# Shaping a minibinder against an archaeal transcription elongation factor

The target is a transcription elongation factor from a Candidatus Bathyarchaeota archaeon, possibly just one domain of it. The site combines a long loop rich in arginine and lysine with short strands and their adjoining turns.

Target sequence: MGRRKRRRKIIVRKRTLPKVFTCPRCGAKSVVVKISKGPSGRLARVMCGHCGLSAEIPIGPVHKEVDAYCKFADMVYAGEIG

Starting binder, a helical protein of 91 residues: PEEEVVEIIRILFGSREEIREFAEQFREAAEEGEEEGIIFFRILRWLFKEELAEEIGLSEEEIDRKFDRLEEFIREYGALEILRIIERYLQ

Predicted structure:
């Protein structure tokens, strides 16, 4: 019928939300973390889906989403972002 | 307005199976309230906009407009109405 496509249309990629944390500024349960590998190591992007507060936080090789969130919250409490 | 929502959902998710799984995840947010439904879509957009644009073959701006339309719909009709529309489509 047709040739095999180069993309895998049949394979459904599930879009599952990661853990959601409480925003230290607005209090909504709306903060998510996305970790990526950059030229200078690992970078955590953190964003509140309610108030829009966000940051990019360098993290260590064994740090997880919760570690990035804790740094984000500490920075907000210290007045470094917000 | 229902037809527009169905079209957007089909474009963003494609398969009926993927739409069903989305609806299962969205249900908790929609049942909590209008604001929670909007937050759900803002998070989904932020996490997946680039992947969706590439998979679908649209620009990121076009993906943004589709999510904006869903948020506008929620503000006017509520998050539960999106869920009802999806459930009718899947019947």
């Amino acid at each position: 019928m047709g040739r095999r496509k180069r993309r895998r249309k049949i394979i459904v990629r599930k879009r599952t939300l990661p853990k959601v944390f409480t925003c230290p500024r607005c209090g909504a349960k709306s903060v998510v973390v996305k970790i990526s590998k950059g030229p200078s190591g690992r970078l955590a992007r953190v964003m509140c889906g309610h108030c829009g507060l966000s940051a990019e936080i360098p993290i260590g090789p064994v740090h997880k989403e919760v570690d990035a969130y804790c740094k984000f919250a500490d920075m907000v409490y210290a007045g470094e972002i917000g | 307005p229902e037809e527009e929502v169905v079209e957007i959902i089909r474009i963003l998710f494609g398969s009926r199976e993927e739409i069903r799984e989305f609806a299962e995840q969205f249900r908790e947010a929609a049942e909590e309230g209008e604001e929670e439904g909007i937050i759900f879509f803002r998070i989904l957009r932020w996490l997946f906009k680039e992947e969706l644009a590439e998979e679908i073959g649209l620009s990121e701006e076009e993906i943004d407009r589709k999510f904006d339309r869903l948020e506008e719909f929620i503000r006017e009709y509520g998050a539960l109405e999106i869920l009802r529309i999806i459930e009718r489509y899947l019947q």

Every structure and binding effect here is predicted by computation, and none has been measured in a laboratory. Each mutant is made from the current lead, the best design so far, and its changes carry forward only if it improves on that lead.

## Helices 2 and 3 across the site

Q: What does Q25W do in binder helix 2?

A: It is predicted to be neutral and is not kept. Glutamine hydrogen-bonds to the backbone of target R15 and L17. Tryptophan rests against the same residues in a shifted pose, so packing may offset the lost bonds.

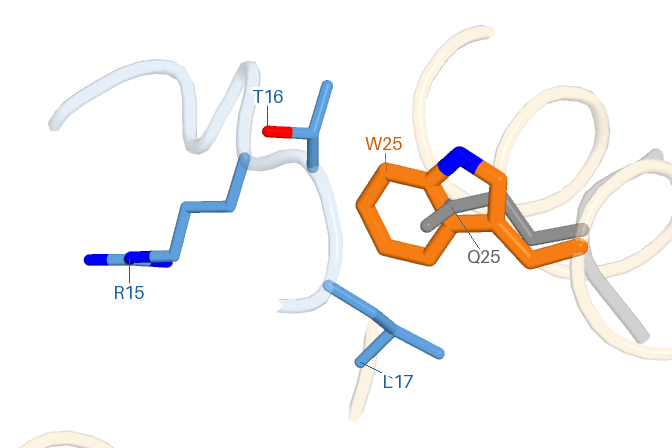
Q25W beside target R15 and L17, with the old side chain gray, the new one orange and target residues blue. Here and below, any dashes link polar atoms that lie close in one sampled model; only those that persist from model to model count as bonds in the text.

Q: How does W46D fare in binder helix 3?

A: It is predicted to destabilize the complex severely. Tryptophan covers target V32, K34, R45 and M47, whereas the mutant cannot be placed reliably. Aspartate's charge apparently cannot replace a broad ring, even beside basic residues.

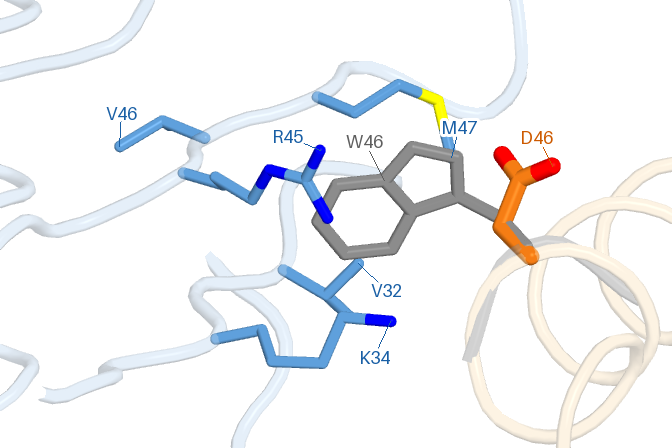
W46D laid onto the earlier pose, with target V32, K34, R45 and M47.

Q: What follows from L47Q with R88K?

A: The pair is predicted to be neutral, so the lead stands. Binder Q47 still touches target P18 but loses the backbone hydrogen bond to target K34, perhaps offset by new packing from neighboring residues. Position 88, in helix 5, makes no lasting contact either way.

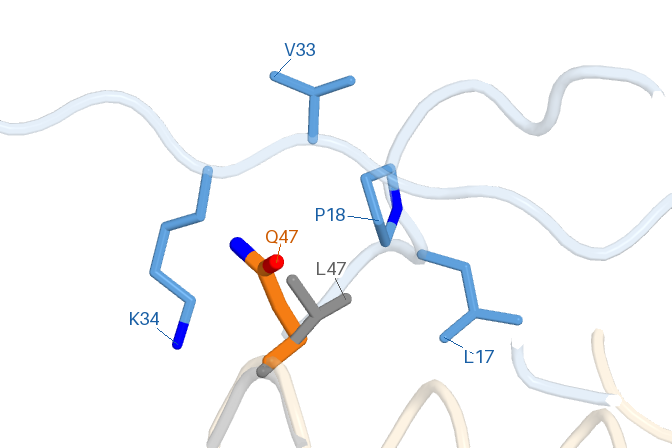
L47Q near target P18 and K34.

Q: What about E35Y in helix 3?

A: This change is predicted to be strongly deleterious. Glutamate packs against target H50 and hydrogen-bonds to it. Tyrosine may be too bulky here, but with no dependable pose the cause is uncertain.

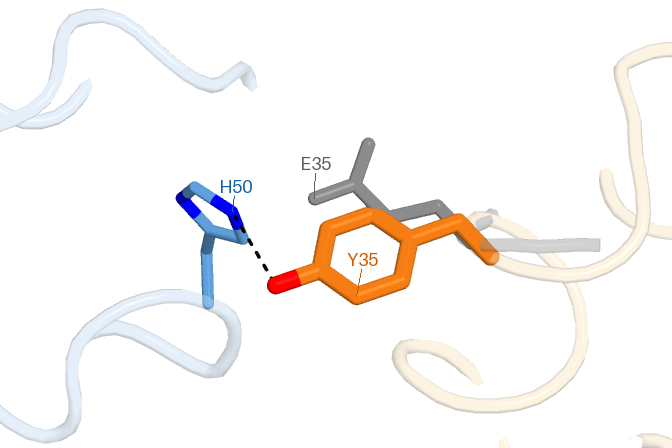
E35Y beside target H50.

Q: What happens with two glutamates, Q25E and L47E?

A: Together they are predicted to destabilize the complex. The pose moves, and binder E25 only grazes target R15 and L17, losing its bonds to their backbone. Binder E47 keeps its contacts with target P18 and K34. Extra negative charge does not automatically suit a basic target.

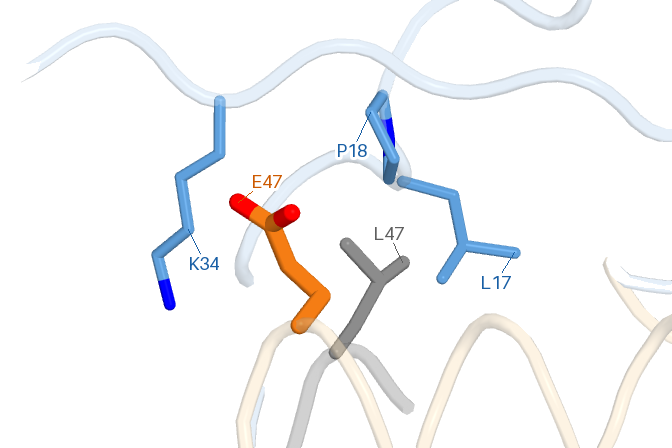
L47E near target P18 and K34.

Q: How do Q25L and W46Y act together?

A: The mutant is predicted to be deleterious. In a shifted pose, binder L25 meets target I11, its side chain unable to form glutamine's hydrogen bonds. Binder Y46 retains target V32, R45 and M47 but loses K34. Either change could be responsible.

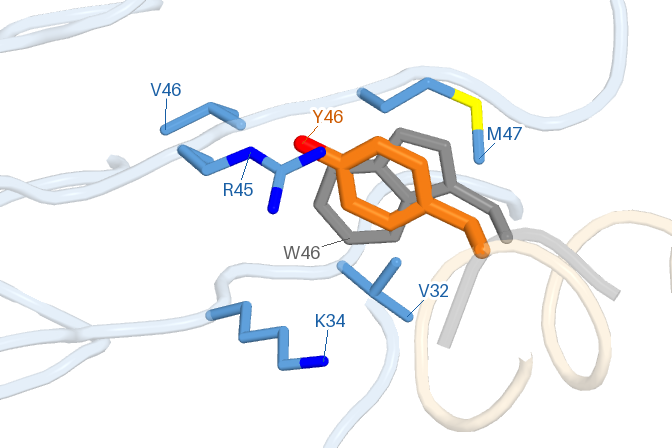
W46Y against target V32, K34, R45 and M47.

## Helix 3 beside the strands and turns

Q: What is the effect of I39Y?

A: It is predicted to destabilize the complex greatly. Isoleucine fits against target S30, G49 and H50. Tyrosine reaches target A28 and hydrogen-bonds to H50, but leaves G49, and binder E35 loses its hold on H50. The larger ring may crowd this turn.

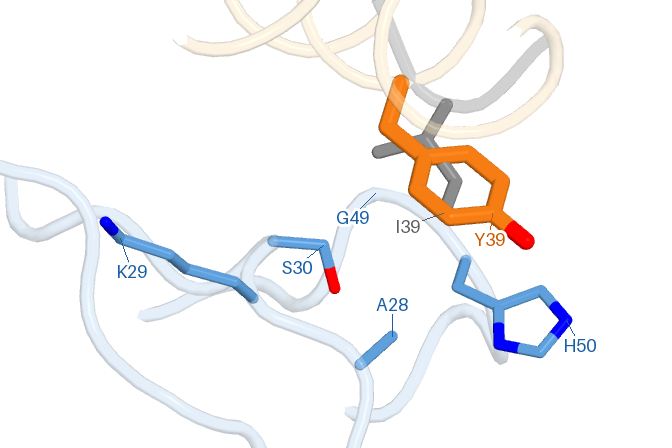
I39Y among target A28, S30, G49 and H50.

Q: And E35T with I43N?

A: The combination is predicted to be deleterious. Binder T35 hardly reaches target H50. Where I43 packs against target S30 and V32, asparagine touches L17 and V32 and bonds to the backbone of S30 and G49. The new bonds may not repay burying a polar group, though the two changes cannot be separated.

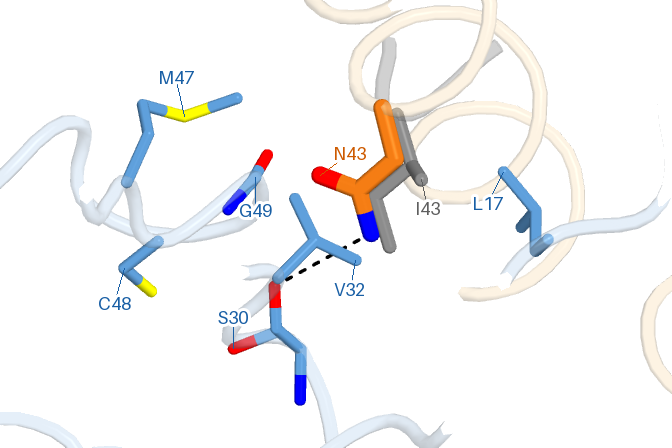
I43N with target L17, S30, V32 and G49.

Q: What comes of L47Y with L52D?

A: This mutant is predicted to be strongly deleterious. Binder Y47 lies against target P18 and K34 without the earlier backbone bond. Position 52, previously without a stable contact, gains a salt bridge to target R15, while binder I43 loses target S30.

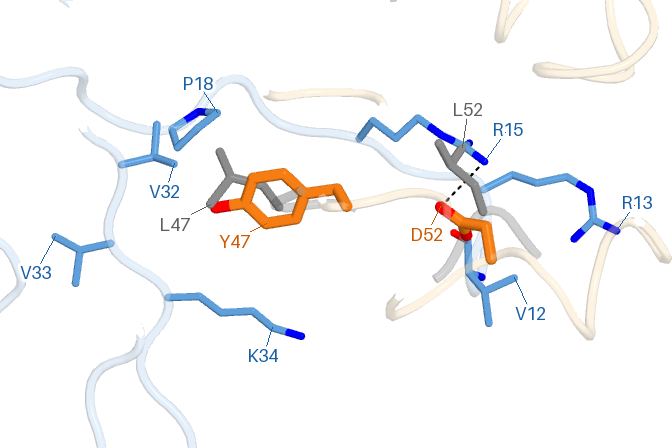
L47Y and L52D with target R15, P18 and K34.

Q: What does L47Y do alone?

A: It is predicted to be beneficial and joins the current lead. Tyrosine keeps leucine's contact with target P18 and its backbone bond to K34, and adds packing against that lysine. Binder L44 gains target L17, although E35 loses its bond to target H50. This implicates L52D in the previous result, perhaps because leucine supports the binder's fold.

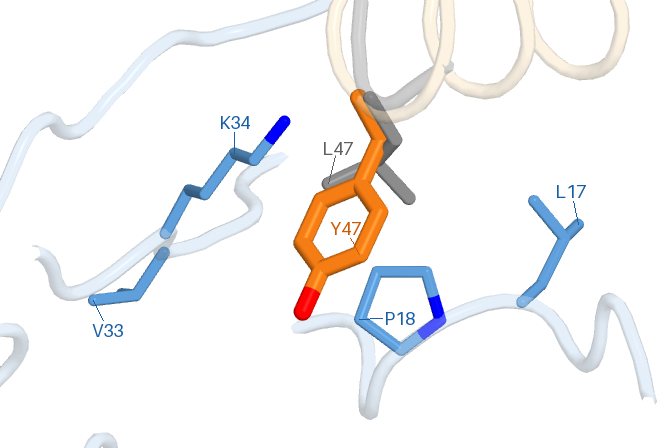
L47Y beside target P18 and K34.

Q: How does this lead respond to I43A?

A: The change is predicted to destabilize the complex severely. Isoleucine spans target P18, S30 and V32, while alanine touches L17 and V32. A lone methyl group probably leaves this largely nonpolar space underfilled.

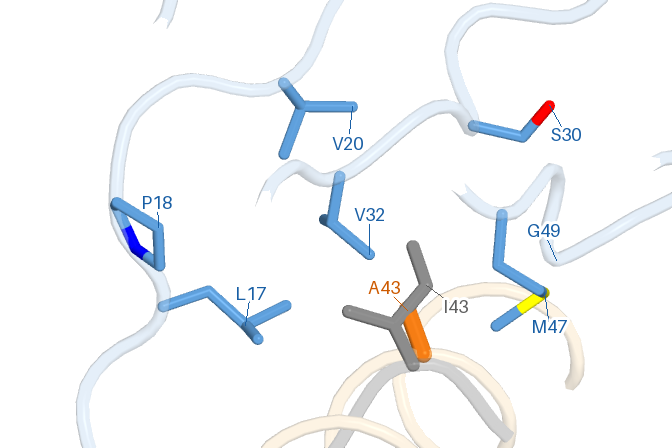
I43A among target L17, P18, S30 and V32.

## The long loop and the adjoining strands

Q: What do F40L and E55D do together?

A: They are predicted to stabilize the complex, and both carry forward. Binder position 40 switches from target L17 to I10, and D55 preserves the salt bridge to target R15. Binder Q25 loses its backbone bonds, but binder I11 and F13 now engage target R13 and V12, respectively. Wider contact with the loop may explain the gain, which cannot be assigned to either change.

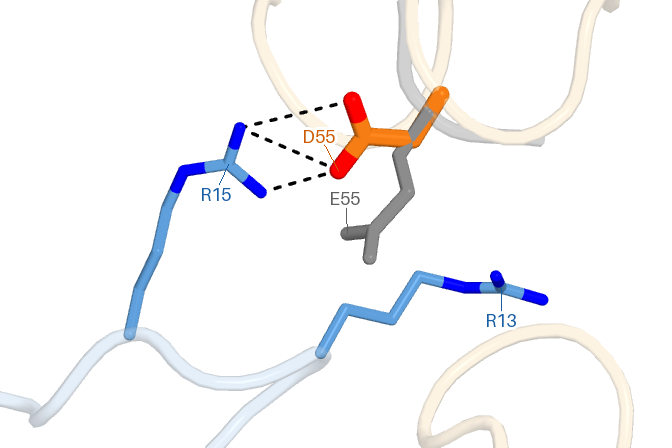
E55D near target R13 and R15, with the old binder laid onto the new pose.

Q: What does I43A do in this new setting?

A: It is predicted to be deleterious. Of target L17, V20, S30 and V32, alanine retains only V32. The binder shifts and helix 1 loses its new loop contacts, again suggesting that position 43 needs bulk.

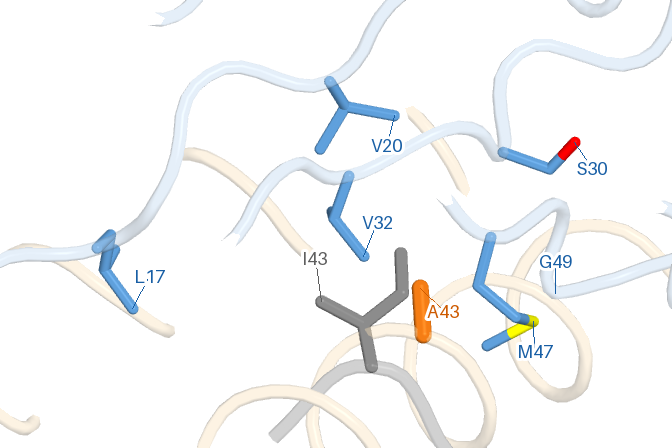
I43A with target L17, V20, S30 and V32.

Q: How does F48M fare?

A: Methionine is predicted to destabilize the complex. Phenylalanine lies against target V12, R15 and L17, whereas its replacement only brushes R15 in an altered pose. A flat, rigid ring may support the loop better than a flexible chain.

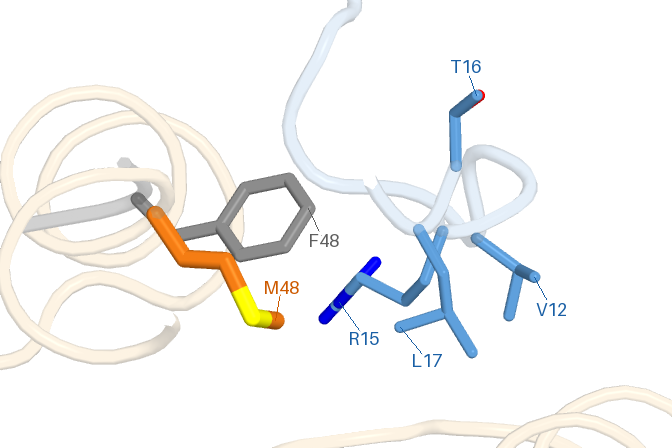
F48M beside target V12, R15 and L17.

Q: What about W46Y with D55W?

A: The pair is predicted to be strongly deleterious. Binder Y46 loses target K34 and V46, W55 replaces the salt bridge to target R15 with packing, and the pose shifts. Both losses plausibly matter, but neither change is tested alone.

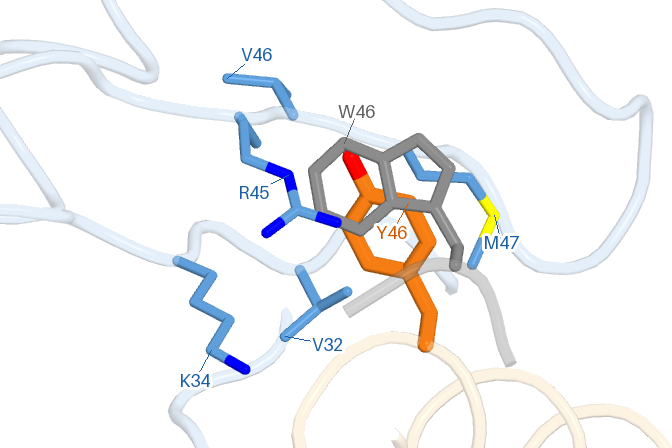
W46Y with target V32, K34, R45, V46 and M47.

Q: What happens with I39G?

A: Glycine is predicted to destabilize the complex greatly. Packing against target S30, G49 and H50 all but disappears, and the binder moves. Glycine may also loosen the helix. Taken with I39Y, this suggests a need for a medium-sized side chain.

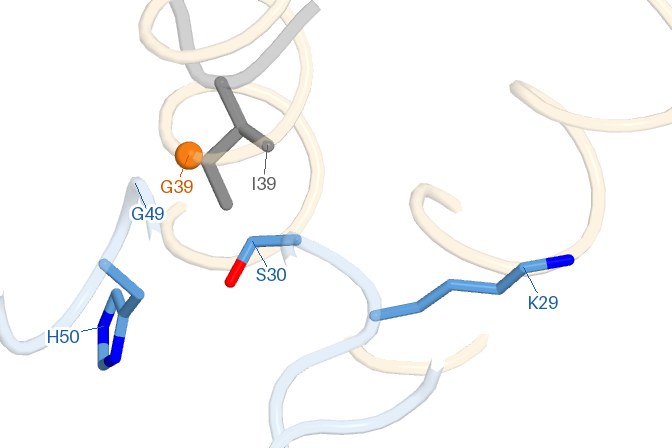
I39G near target S30, G49 and H50.

## Along binder helix 2

Q: What is the effect of E18V?

A: It is predicted to be deleterious. Glutamate touches target I11 and R13 and hydrogen-bonds to the backbone of R13 and K14. Valine instead meets target L17 in a shifted pose, probably because its nonpolar side chain cannot hold the loop the same way.

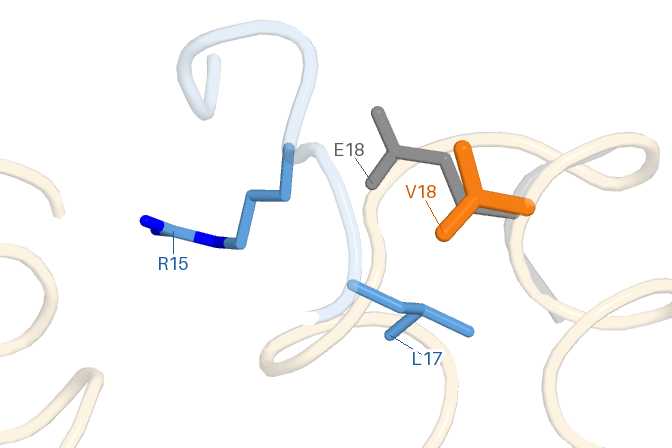
E18V near target R15 and L17, with the old binder laid onto the new pose.

Q: And A29V?

A: This change is predicted to be beneficial and enters the current lead. Neither residue steadily touches the target, so direct contacts do not explain the gain. Elsewhere, binder L12 gains a backbone bond to target R13 and binder Q25 bonds to the backbone of target K9, while binder E18 loses its loop bonds. Valine may act through the binder's internal packing.

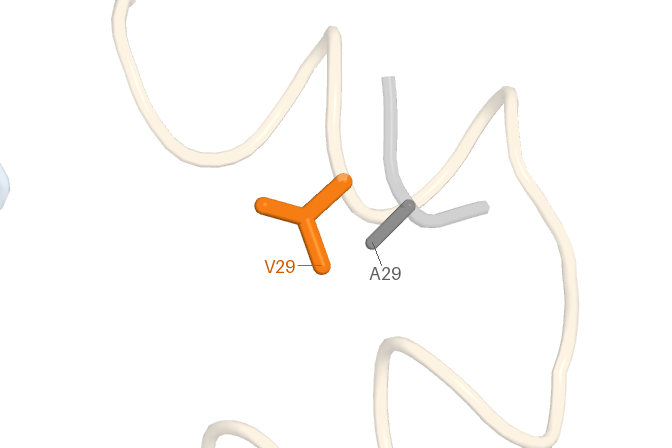
A29V, with no target residue close enough to draw.

Q: What does E31P do?

A: Proline is predicted to destabilize the complex, and the lead stands. Position 31 has no lasting target contact before or after, yet the pose shifts and helix 1 loses contacts with target V12 and R13. Proline probably distorts helix 2.

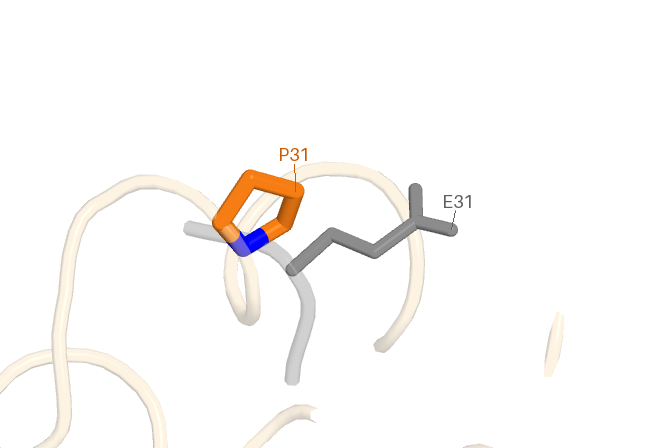
E31P, with no target residue near enough to show.

## The whole interface

The best design carries A29V, F40L, L47Y and E55D. It is predicted to form a far more stable complex than the starting binder, with a confidently modelled interface.

Final sequence: PEEEVVEIIRILFGSREEIREFAEQFREVAEEGEEEGIILFRILRWYFKEELAEDIGLSEEEIDRKFDRLEEFIREYGALEILRIIERYLQ

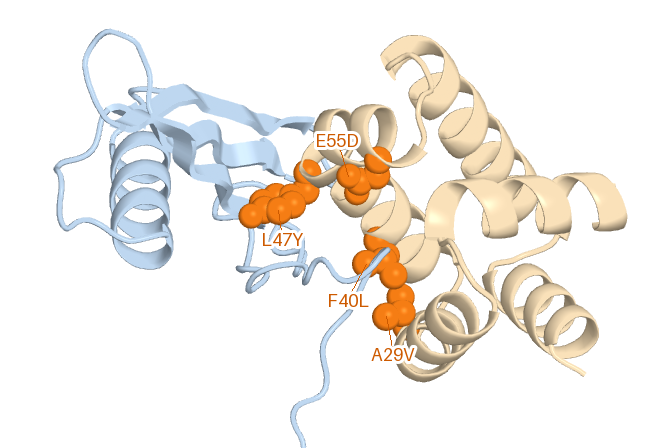
The final complex, with the target pale blue, the binder pale orange and side chains that differ from the start as orange spheres.

The predictions favor a hydrophobic face on binder helix 3. It needs medium-sized aliphatic side chains at I39 and I43, a broad ring at W46 over the target's strands, Y47 against target P18 and K34, and aromatic F48 against the long loop. Acidic residues flank this face, with E35 at target H50 and D55 at target R15.

The favored designs also hold more of that loop, through backbone bonds from helix 1 and packing from L40, with V29 apparently helping indirectly. The predictions argue against shrinking the hydrophobic anchors, placing tyrosine at 35 or 39, putting proline in helix 2, or trading hydrophobic residues for acidic ones simply because the target is basic.